The target is a bacterial toxin: MYELSLAAAEDIETIFVESIARFGVQQTEVYVEDLQNCLLLLGEHPGMGRIADDIRTDYRAFPHQSHVIYYQEEADRIFVVRVLHKHMDAINTFQLFSGVGPSQAIDI

The binder is a nanobody, and this is its starting sequence: QVQLQESGGGLVQAGGSLRLSCVASGRISSTDPMVWFRQAPGKERKFVAAILGLSTNYAESVKGRFTISRDNAKNTVHLQMNSLKPEDTAVYYCHSFVGSIKEEYWGKGTQVTVSS

Predicted structure:
């Protein structure tokens, strides 16, 4: 099984909205089904993604179409951290989220 | 129900090529993932290549050498393996996951042996 972070859920929603505007509803429905099946498959076989320790310890990355799925393996599921466009700078993106905020003082 | 049967394995010299096929009994939807895994002796089963809708994905060790493709009219998925190396020696398994019913299906595997 898989669980989405809030950020990953927002990423996916943004992808849907942009896909509808660019390609229409029918093409977007195909993409949505493909993405959902990909996430379910990764939940069954978390080792399919490459080890992405270059971004953050315990992350894995799996490319899907124009995006990359970043996730962590948990005991009985994957936790999807982000779904980013393949041309985005993932190192910079994850560093911005961890860099300057009070998140280091909040250990949740 | 889906049953999967692999074919095309065998013995080949390093640098050679093989084409594996996986025929499904039942319908393969373009939204149902089809995946090749392999298992070398004494090792864990590892991902090789996947086709999910229009997307293809490869393990780093096979990128540029292996190509996965799907023929929906024949319910068949292929794995073209070029520039084979001894480390590609393994039993290759065809796998499908039908997300709507959360069922996974595996073939019996086909042996690929690459001699140096």
């Amino acid at each position: 099984m898989y669980e989405l972070s809030l950020a990953a859920a927002e990423d996916i929603e943004t992808i849907f909205v942009e896909s509808i505007a660019r390609f229409g509803v029918q093409q977007t429905e195909v993409y949505v089904e493909d993405l959902q099946n990909c996430l379910l498959l990764l939940g069954e076989h978390p080792g399919m993604g490459r080890i992405a320790d270059d971004i953050r310890t315990d992350y894995r990355a799996f490319p899907h179409q124009s995006h990359v799925i970043y996730y962590q393996e948990e005991a009985d599921r994957i936790f999807v951290v982000r779904v980013l466009h393949k041309h985005m700078d993932a190192i910079n993106t994850f560093q911005l989220f961890s860099g300057v905020g009070p998140s280091q003082a909040i250990d949740i | 129900q889906v049953q999967l049967q692999e074919s095309g394995g065998g013995l080949v010299q390093a640098g050679g090529s093989l084409r594996l096929s996986c025929v499904a009994s039942g319908r393969i939807s373009s939204t149902d993932p089809m995946v090749w895994f392999r298992q070398a002796p004494g090792k864990e089963r590892k991902f090789v290549a996947a086709i999910l809708g229009l997307s293809t994905n490869y393990a780093e060790s096979v990128k540029g050498r292996f190509t996965i493709s799907r023929d929906n009219a024949k319910n068949t998925v292929h794995l073209q393996m070029n520039s084979l190396k001894p480390e590609d020696t393994a039993v290759y398994y065809c796998h499908s996951f039908v997300g709507s019913i959360k069922e996974e299906y595996w073939g019996k595997g086909t042996q690929v042996t690459v001699s140096s």

Q: Where does the nanobody sit, and what holds it there?

A: Residues are counted sequentially along each chain. The target's site is mostly helical. Cys38, Leu40, Leu41 and Met48 give it a greasy surface, Glu33, Asp34 and Glu44 add negative charge, and Phe62, Pro63, His64 and Gln65 form a neighbouring edge. On the binder, Pro33 and Val35 (first binding loop) meet Leu41, Leu52 (second loop) meets Cys38, and Phe97 (third loop) meets Leu40 and Glu44. Framework residues Phe37, Phe47 and Trp106 cover Met48, Phe62 and His45. Ser55 and Asn57 hydrogen-bond to the target's backbone at Gln65 and Pro63. Structures and outcomes alike are computed, not measured: each binding change reflects how a structure prediction model scores that variant's interface.

## Serine 30, asparagine 57 and glycine 99

Q: Predict the outcome of three swaps made together, serine 30 to arginine, asparagine 57 to serine and glycine 99 to phenylalanine, on complex formation with the target.

A: Complex formation is predicted to be strongly disfavoured, so the starting design remains the current lead. In it, Asn57 lies against the target's Phe62 and hydrogen-bonds to the backbone of Pro63, while Ser30 and Gly99 make only slight contacts. The variant has no reliable predicted pose, so its new contacts cannot be read. Shorter Ser57 may reach the target less well, but the three swaps cannot be separated.

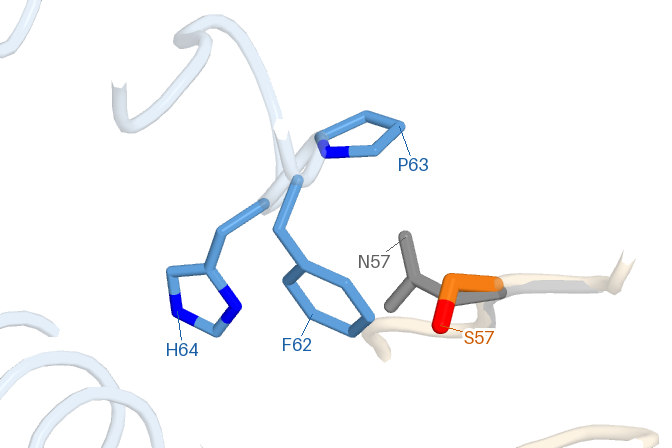
Asparagine 57 to serine, with the old side chain in gray, the new one in orange and the target's Phe62, Pro63 and His64 in blue; the variant is laid onto the earlier design's pose. Throughout, dashed lines are the polar contacts of just the one model drawn; the discussion ignores those that don't recur across predictions.

## Threonine 31

Q: Report the expected binding outcome of threonine 31 to arginine relative to the current lead.

A: Likely impaired, and the lead stands. Thr31, in the first loop, touches the target's Glu33 and hydrogen-bonds to Asn37 through its own backbone. Arg31 gives up both contacts for a salt bridge with Asp34. Elsewhere, Phe47 loses Phe62 and Glu104 loses its hydrogen bond to His45. Perhaps one new charge pair does not repay those losses.

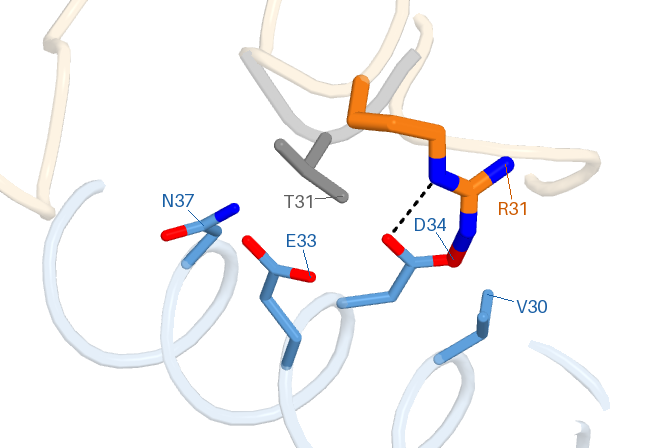
Threonine 31 to arginine, beside the target's Val30, Glu33, Asp34 and Asn37.

## Valine 35

Q: Does valine 35 to tyrosine weaken the interaction between the binder and the target?

A: Yes, it is predicted to weaken the interaction greatly, and the lead is kept. Val35 is a small, greasy side chain resting on the target's Leu41. With tyrosine there, the model finds no dependable pose. A likely reason is size: tyrosine is much bulkier, and carries a polar hydroxyl into a greasy spot.

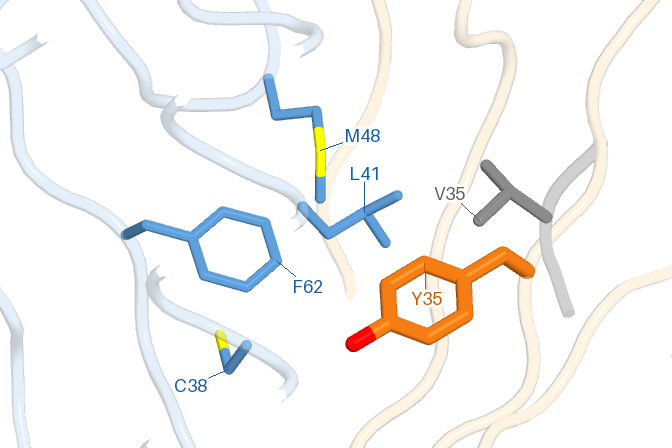
Valine 35 to tyrosine, beside the target's Cys38, Leu41, Met48 and Phe62.

## Phenylalanine 97

Q: Assume phenylalanine 97 to leucine were introduced. Is binding to the target predicted to drop?

A: No, it's predicted to rise, and this variant becomes the current lead. Phe97, in the third loop, lies against the target's Leu40 and Glu44. Leu97 keeps Leu40 but trades Glu44 for Leu41, so it now sits between two leucines. Nearby, Lys102 gains contact with Leu40, and Glu104 with Glu44. The gain plausibly comes from a compact, greasy side chain meeting greasy partners instead of a charged one.

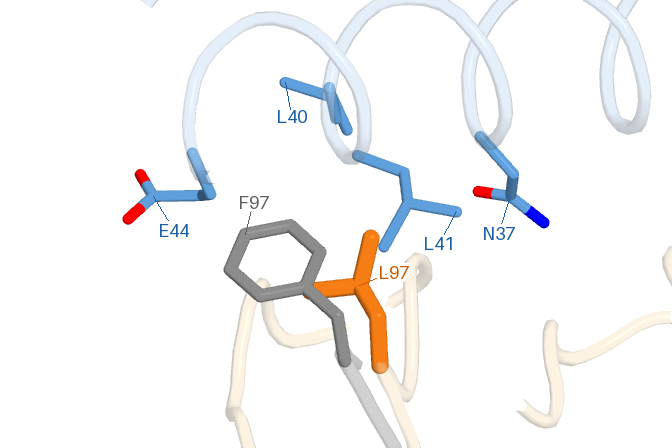
Phenylalanine 97 to leucine, beside the target's Asn37, Leu40, Leu41 and Glu44.

## Leucine 54 and glutamate 104

Q: If leucine 54 to valine and glutamate 104 to glutamine were made together, would binding to the target suffer?

A: Yes, binding is predicted to suffer, and the lead stands. This is surprising on paper. Glu104 sits close to the target's Glu44, two like charges, whereas Gln104 is neutral and hydrogen-bonds to Glu44. Val54 gains a faint contact with Gln65, and Leu97 now also touches Glu44. The contacts do not explain the drop, nor show which swap causes it.

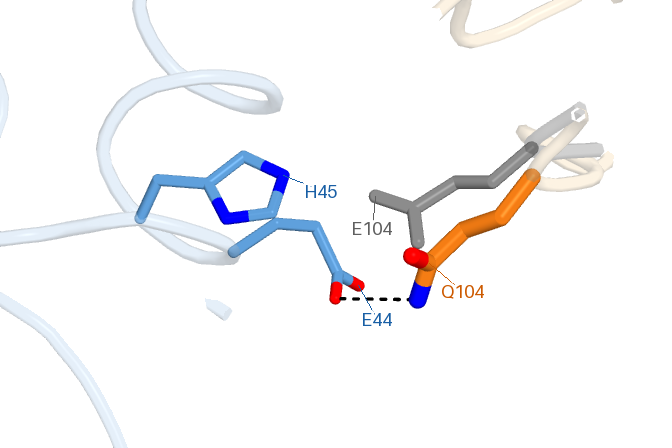
Glutamate 104 to glutamine, beside the target's Glu44 and His45.

## Leucine 54

Q: Predict the outcome of leucine 54 to tyrosine on complex formation with the target.

A: Predicted to leave complex formation about unaffected, so the swap is not carried forward. Residue 54, in the second loop, has no steady contact with the target either before or after. Asn57 does lose its hydrogen bond to the backbone of Pro63, yet the prediction hardly moves. A side chain with no steady partner probably has little direct influence.

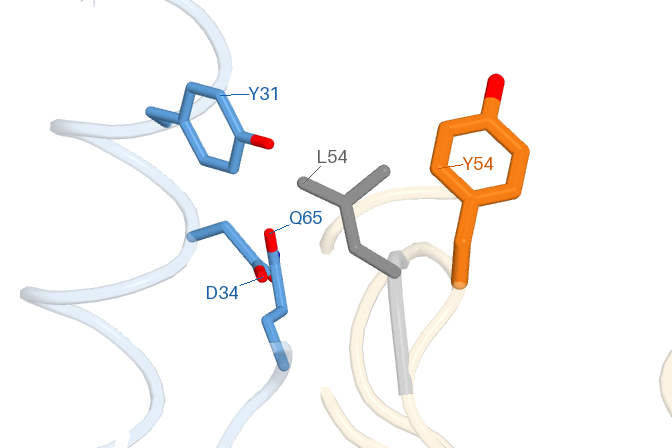
Leucine 54 to tyrosine, beside the target's Tyr31, Asp34 and Gln65.

## Glycine 99 and glutamate 104

Q: Report the expected binding outcome of glycine 99 to alanine plus glutamate 104 to lysine, relative to the current lead.

A: Likely comparable, and the lead is unchanged. Lys104 replaces a like-charge neighbour of the target's Glu44 with a salt bridge to it. Ala99 adds only a slight touch on Leu40 to the one on Asn37. Against this, Lys102 loses its contact with Leu40. Gains and losses may cancel, though the pair cannot be untangled.

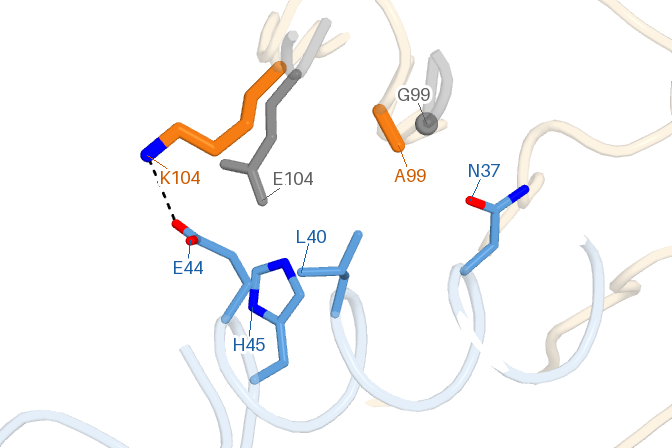
Glycine 99 to alanine and glutamate 104 to lysine, beside the target's Asn37, Leu40, Glu44 and His45.

## Leucine 52, leucine 54 and threonine 56

Q: Do leucine 52 to isoleucine, leucine 54 to glycine and threonine 56 to isoleucine, made together, weaken the interaction between the binder and the target?

A: No, the interaction is predicted to tighten, and this variant becomes the current lead. Leu52 touches only the target's Cys38, while Ile52 reaches Cys38, Leu41 and Phe62. Gly54 lightly touches Asp34 and Gln65, and residue 56 has no steady contact either way. The wider greasy contact of Ile52 is the clearest candidate for the gain, but the swaps were not tested apart.

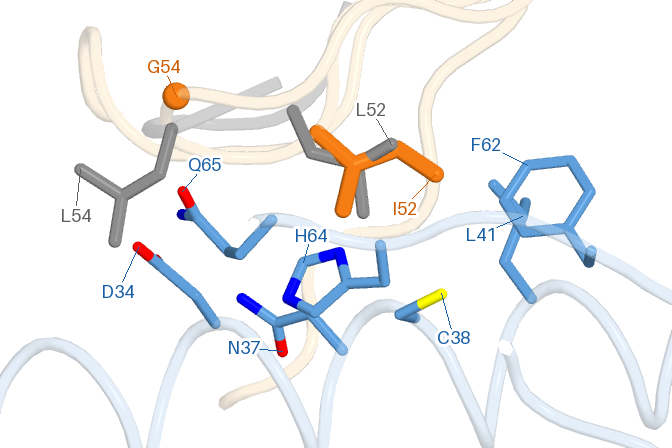
Leucine 52 to isoleucine and leucine 54 to glycine, beside the target's Asp34, Asn37, Cys38, Leu41, Phe62, His64 and Gln65.

## Lysine 102

Q: Assume lysine 102 to tryptophan were introduced. Is binding to the target predicted to drop?

A: Yes, predicted to drop sharply, and the lead stands. Lys102, in the third loop, lies along the target's Leu40. With tryptophan, no trustworthy pose emerges. The wide, rigid ring may simply be harder to fit than a flexible lysine.

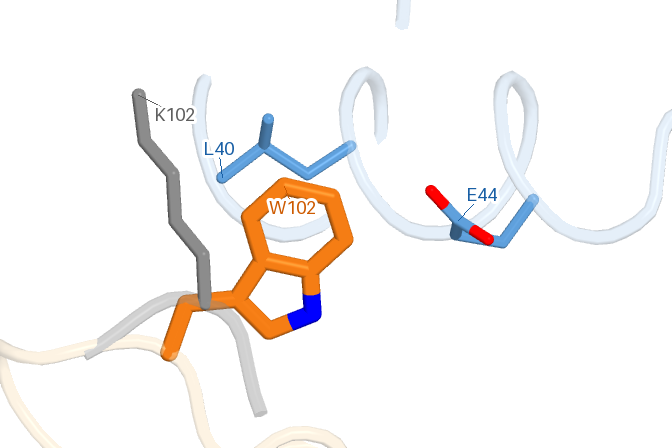
Lysine 102 to tryptophan, beside the target's Leu40 and Glu44, laid onto the earlier design's pose.

## Glycine 99 and lysine 102

Q: If glycine 99 to leucine and lysine 102 to arginine were made together, would binding to the target suffer?

A: Yes, binding is predicted to suffer, and the lead is kept. Leu99 gains firm contact with the target's Asn37 and Leu40, where Gly99 only grazed them. Arg102, however, now merely grazes Leu40, and although Ile52 gains Asn37, Pro33 loses it. Larger Leu99 may be crowding its neighbours, but its effect cannot be separated from that of Arg102.

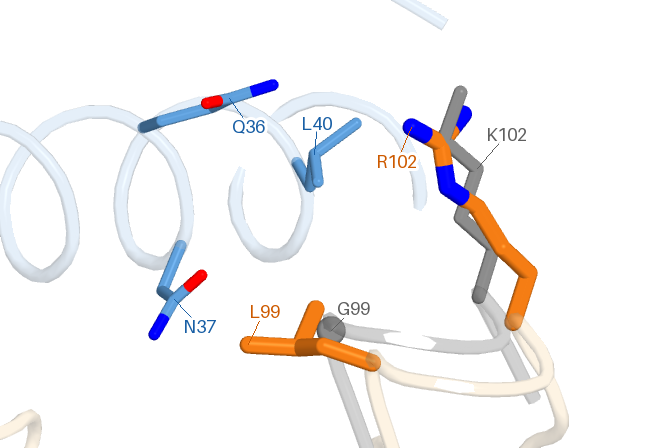
Glycine 99 to leucine and lysine 102 to arginine, beside the target's Gln36, Asn37 and Leu40.

## Proline 33

Q: Predict the outcome of proline 33 to tyrosine on complex formation with the target.

A: Complex formation is predicted to be strongly disfavoured, and the lead stands. Pro33 rests on the target's Asn37. Tyr33 keeps that contact and adds hydrogen bonds to Asp34 and Asn37, so the listed contacts look richer, not poorer. They do not explain the result; tyrosine's extra bulk is only a possible cause.

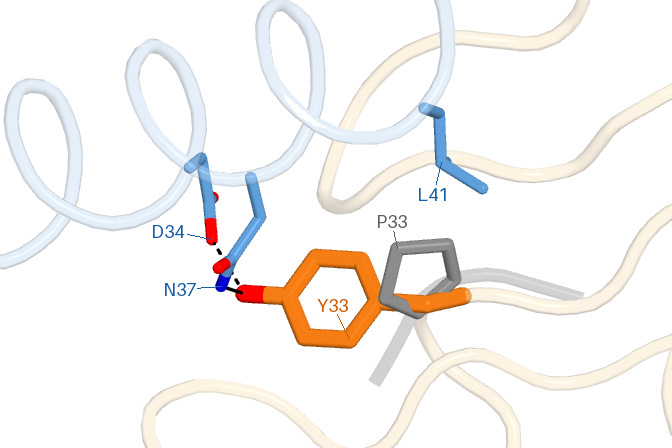
Proline 33 to tyrosine, beside the target's Asp34, Asn37 and Leu41.

## Threonine 31, proline 33 and glycine 53

Q: Report the expected binding outcome of threonine 31 to valine, proline 33 to histidine and glycine 53 to tyrosine, made together, relative to the current lead.

A: Likely much impaired, and the lead is unchanged. Pro33 rests on the target's Asn37, Thr31 grazes the same residue, and Gly53 grazes Asp34. The variant yields no reliable pose, so nothing can be said of the new contacts. Two of the swaps add bulk close to the target, which may matter, but no single one can be blamed.

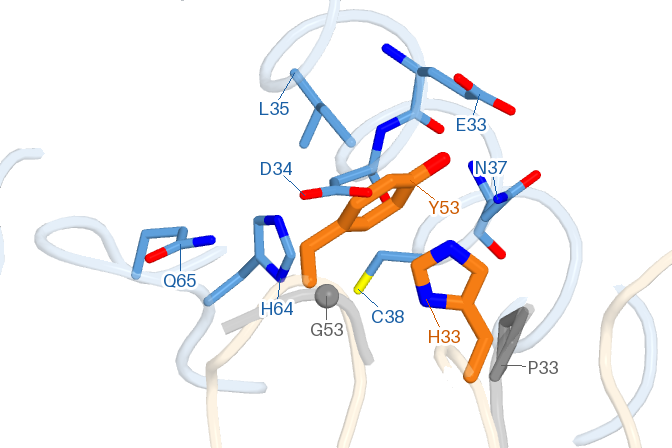
Proline 33 to histidine and glycine 53 to tyrosine, beside the target's Glu33, Asp34, Leu35, Asn37, Cys38, His64 and Gln65, laid onto the earlier design's pose.

## Glycine 54 and isoleucine 101

Q: Do glycine 54 to asparagine and isoleucine 101 to threonine, made together, weaken the interaction between the binder and the target?

A: No, the interaction is predicted to tighten, and this variant becomes the current lead. Neither swap adds a direct contact: residue 54 still grazes the target's Asp34 and Gln65, and residue 101 has no steady partner. The gains are next door. Lys102 forms a salt bridge with Glu33 and a hydrogen bond to Asn37, and Pro33 regains Leu41. Opposite charges meeting probably help, but what prompts the shift is not shown.

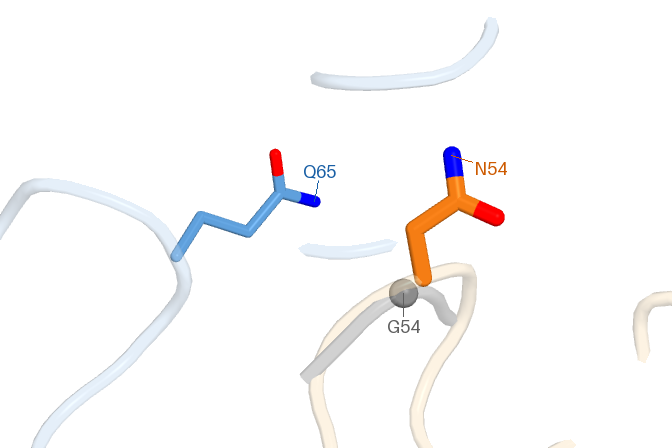
Glycine 54 to asparagine, beside the target's Gln65.

## Proline 33 and leucine 97

Q: Assume proline 33 to arginine and leucine 97 to glutamine were introduced together. Is binding to the target predicted to drop?

A: Yes, predicted to drop sharply, and the lead stands. Arg33 keeps Pro33's contacts with the target's Asn37 and Leu41 and adds a hydrogen bond to Asn37. Gln97 keeps Leu41 but loses Leu40. Lys102 loses its salt bridge with Glu33 and its hydrogen bond to Asn37, and Ile52 loses His64. Polar glutamine is probably a poor match for two leucines, though the swaps share the result.

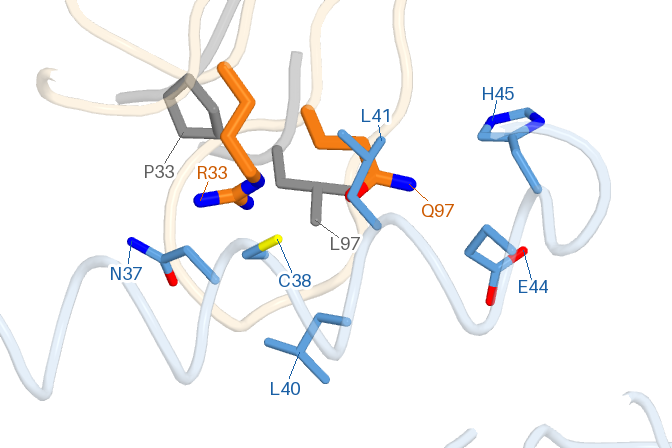
Proline 33 to arginine and leucine 97 to glutamine, beside the target's Asn37, Cys38, Leu40, Leu41, Glu44 and His45.

## Isoleucine 52, glycine 53 and histidine 95

Q: If isoleucine 52 to arginine, glycine 53 to arginine and histidine 95 to tryptophan were made together, would binding to the target suffer?

A: Yes, binding is predicted to suffer badly, and the lead is kept. Ile52 touches the target's Asp34, Cys38, Leu41, Phe62 and His64, Gly53 grazes Asp34, and His95 hydrogen-bonds to His45. The variant has no dependable pose. Placing a charged arginine where Ile52 meets mainly greasy residues is a plausible fault, but the swaps were not separated.

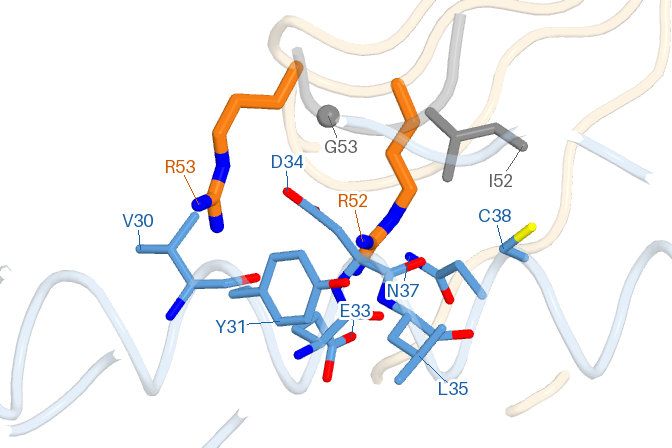
Isoleucine 52 to arginine and glycine 53 to arginine, beside the target's Val30, Tyr31, Glu33, Asp34, Leu35, Asn37 and Cys38, laid onto the earlier design's pose.

## Glycine 53

Q: Predict the outcome of glycine 53 to lysine on complex formation with the target.

A: Complex formation is predicted to be strongly disfavoured, and the lead stands. Gly53 only grazes the target's Asp34, whereas Lys53 lies firmly against Val30 and Asp34, an opposite charge. Yet Pro33 loses both Asn37 and Leu41, and Ile52 loses His64; His95 gaining contact with His45 does not make up for it. The long side chain may be pushing its neighbours out of place.

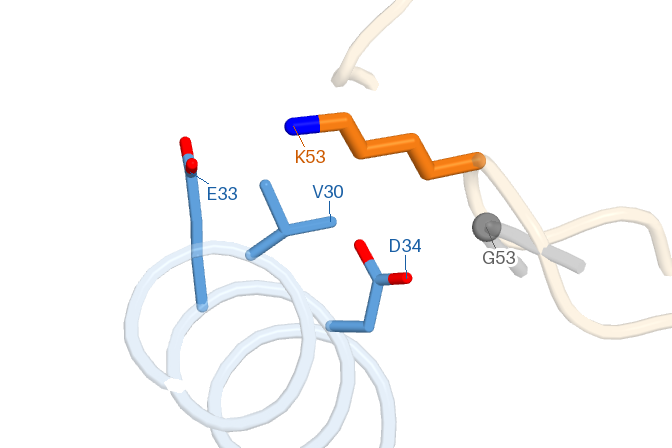
Glycine 53 to lysine, beside the target's Val30, Glu33 and Asp34.

## Isoleucine 52, histidine 95 and leucine 97

Q: Report the expected binding outcome of isoleucine 52 to valine, histidine 95 to arginine and leucine 97 to valine, made together, relative to the current lead.

A: Likely much impaired, so the lead is not replaced. Ile52 and Leu97 make the central greasy contacts, Leu97 with the target's Leu40 and Leu41, and His95 hydrogen-bonds to His45. No reliable pose is predicted. Both valines are smaller and may fill the site less well, but the swap at 95 could matter just as much.

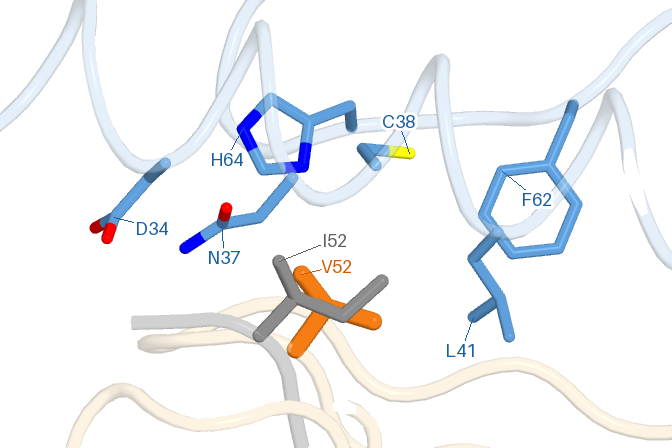
Isoleucine 52 to valine, beside the target's Asp34, Asn37, Cys38, Leu41, Phe62 and His64.

## The best design

Q: Which design finishes as the overall best?

A: It is the variant that brought in asparagine 54 and threonine 101, on top of isoleucine 52, isoleucine 56 and leucine 97. Its predicted interface is confident, and its binding is predicted to be far better than the starting design's. Its sequence is: QVQLQESGGGLVQAGGSLRLSCVASGRISSTDPMVWFRQAPGKERKFVAAIIGNSINYAESVKGRFTISRDNAKNTVHLQMNSLKPEDTAVYYCHSLVGSTKEEYWGKGTQVTVSS

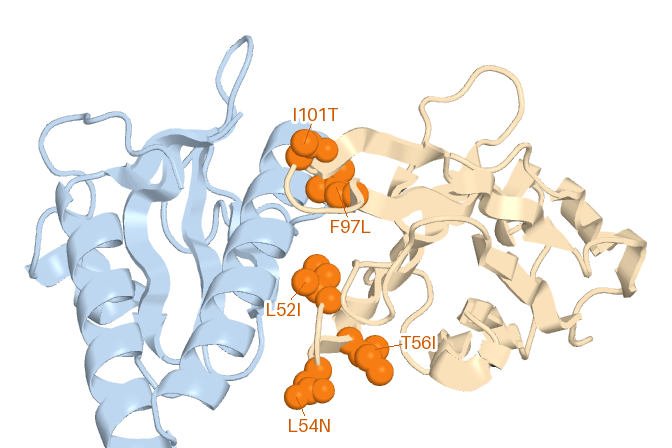
The whole final complex, with the target in pale blue, the binder in pale orange and the side chains that differ from the start as orange spheres.

## What this target wants

Q: What do the predictions favor in a binder for this site?

A: They favor compact, greasy side chains over the target's Cys38, Leu40, Leu41 and Phe62. Leucine at 97 beats phenylalanine in a direct test, while glutamine and valine there appear only in losing combinations. Isoleucine at 52 fits the same pattern, though it arrived with other swaps. Val35 and Pro33 are best left alone, since tyrosine at either is predicted to be very costly.

Near the target's Glu33 and Asn37, a lysine at 102 is favored. Tryptophan there fares badly, and arginine was tried only alongside leucine 99. Yet positive charge is no cure-all: arginine at 31 and lysine at 53 both reach Asp34 and both are predicted to hurt. Glycine 53 should stay small. Glycine 99 probably should too, as only alanine, in a pair, left the prediction level.

Position 54 looks tolerant, at least of tyrosine. Glu104 beside Glu44 looks like a flaw, but neither pair of swaps that altered it brought a predicted gain. The broad lesson is to judge a swap by what its neighbours keep, as well as by the contact it adds.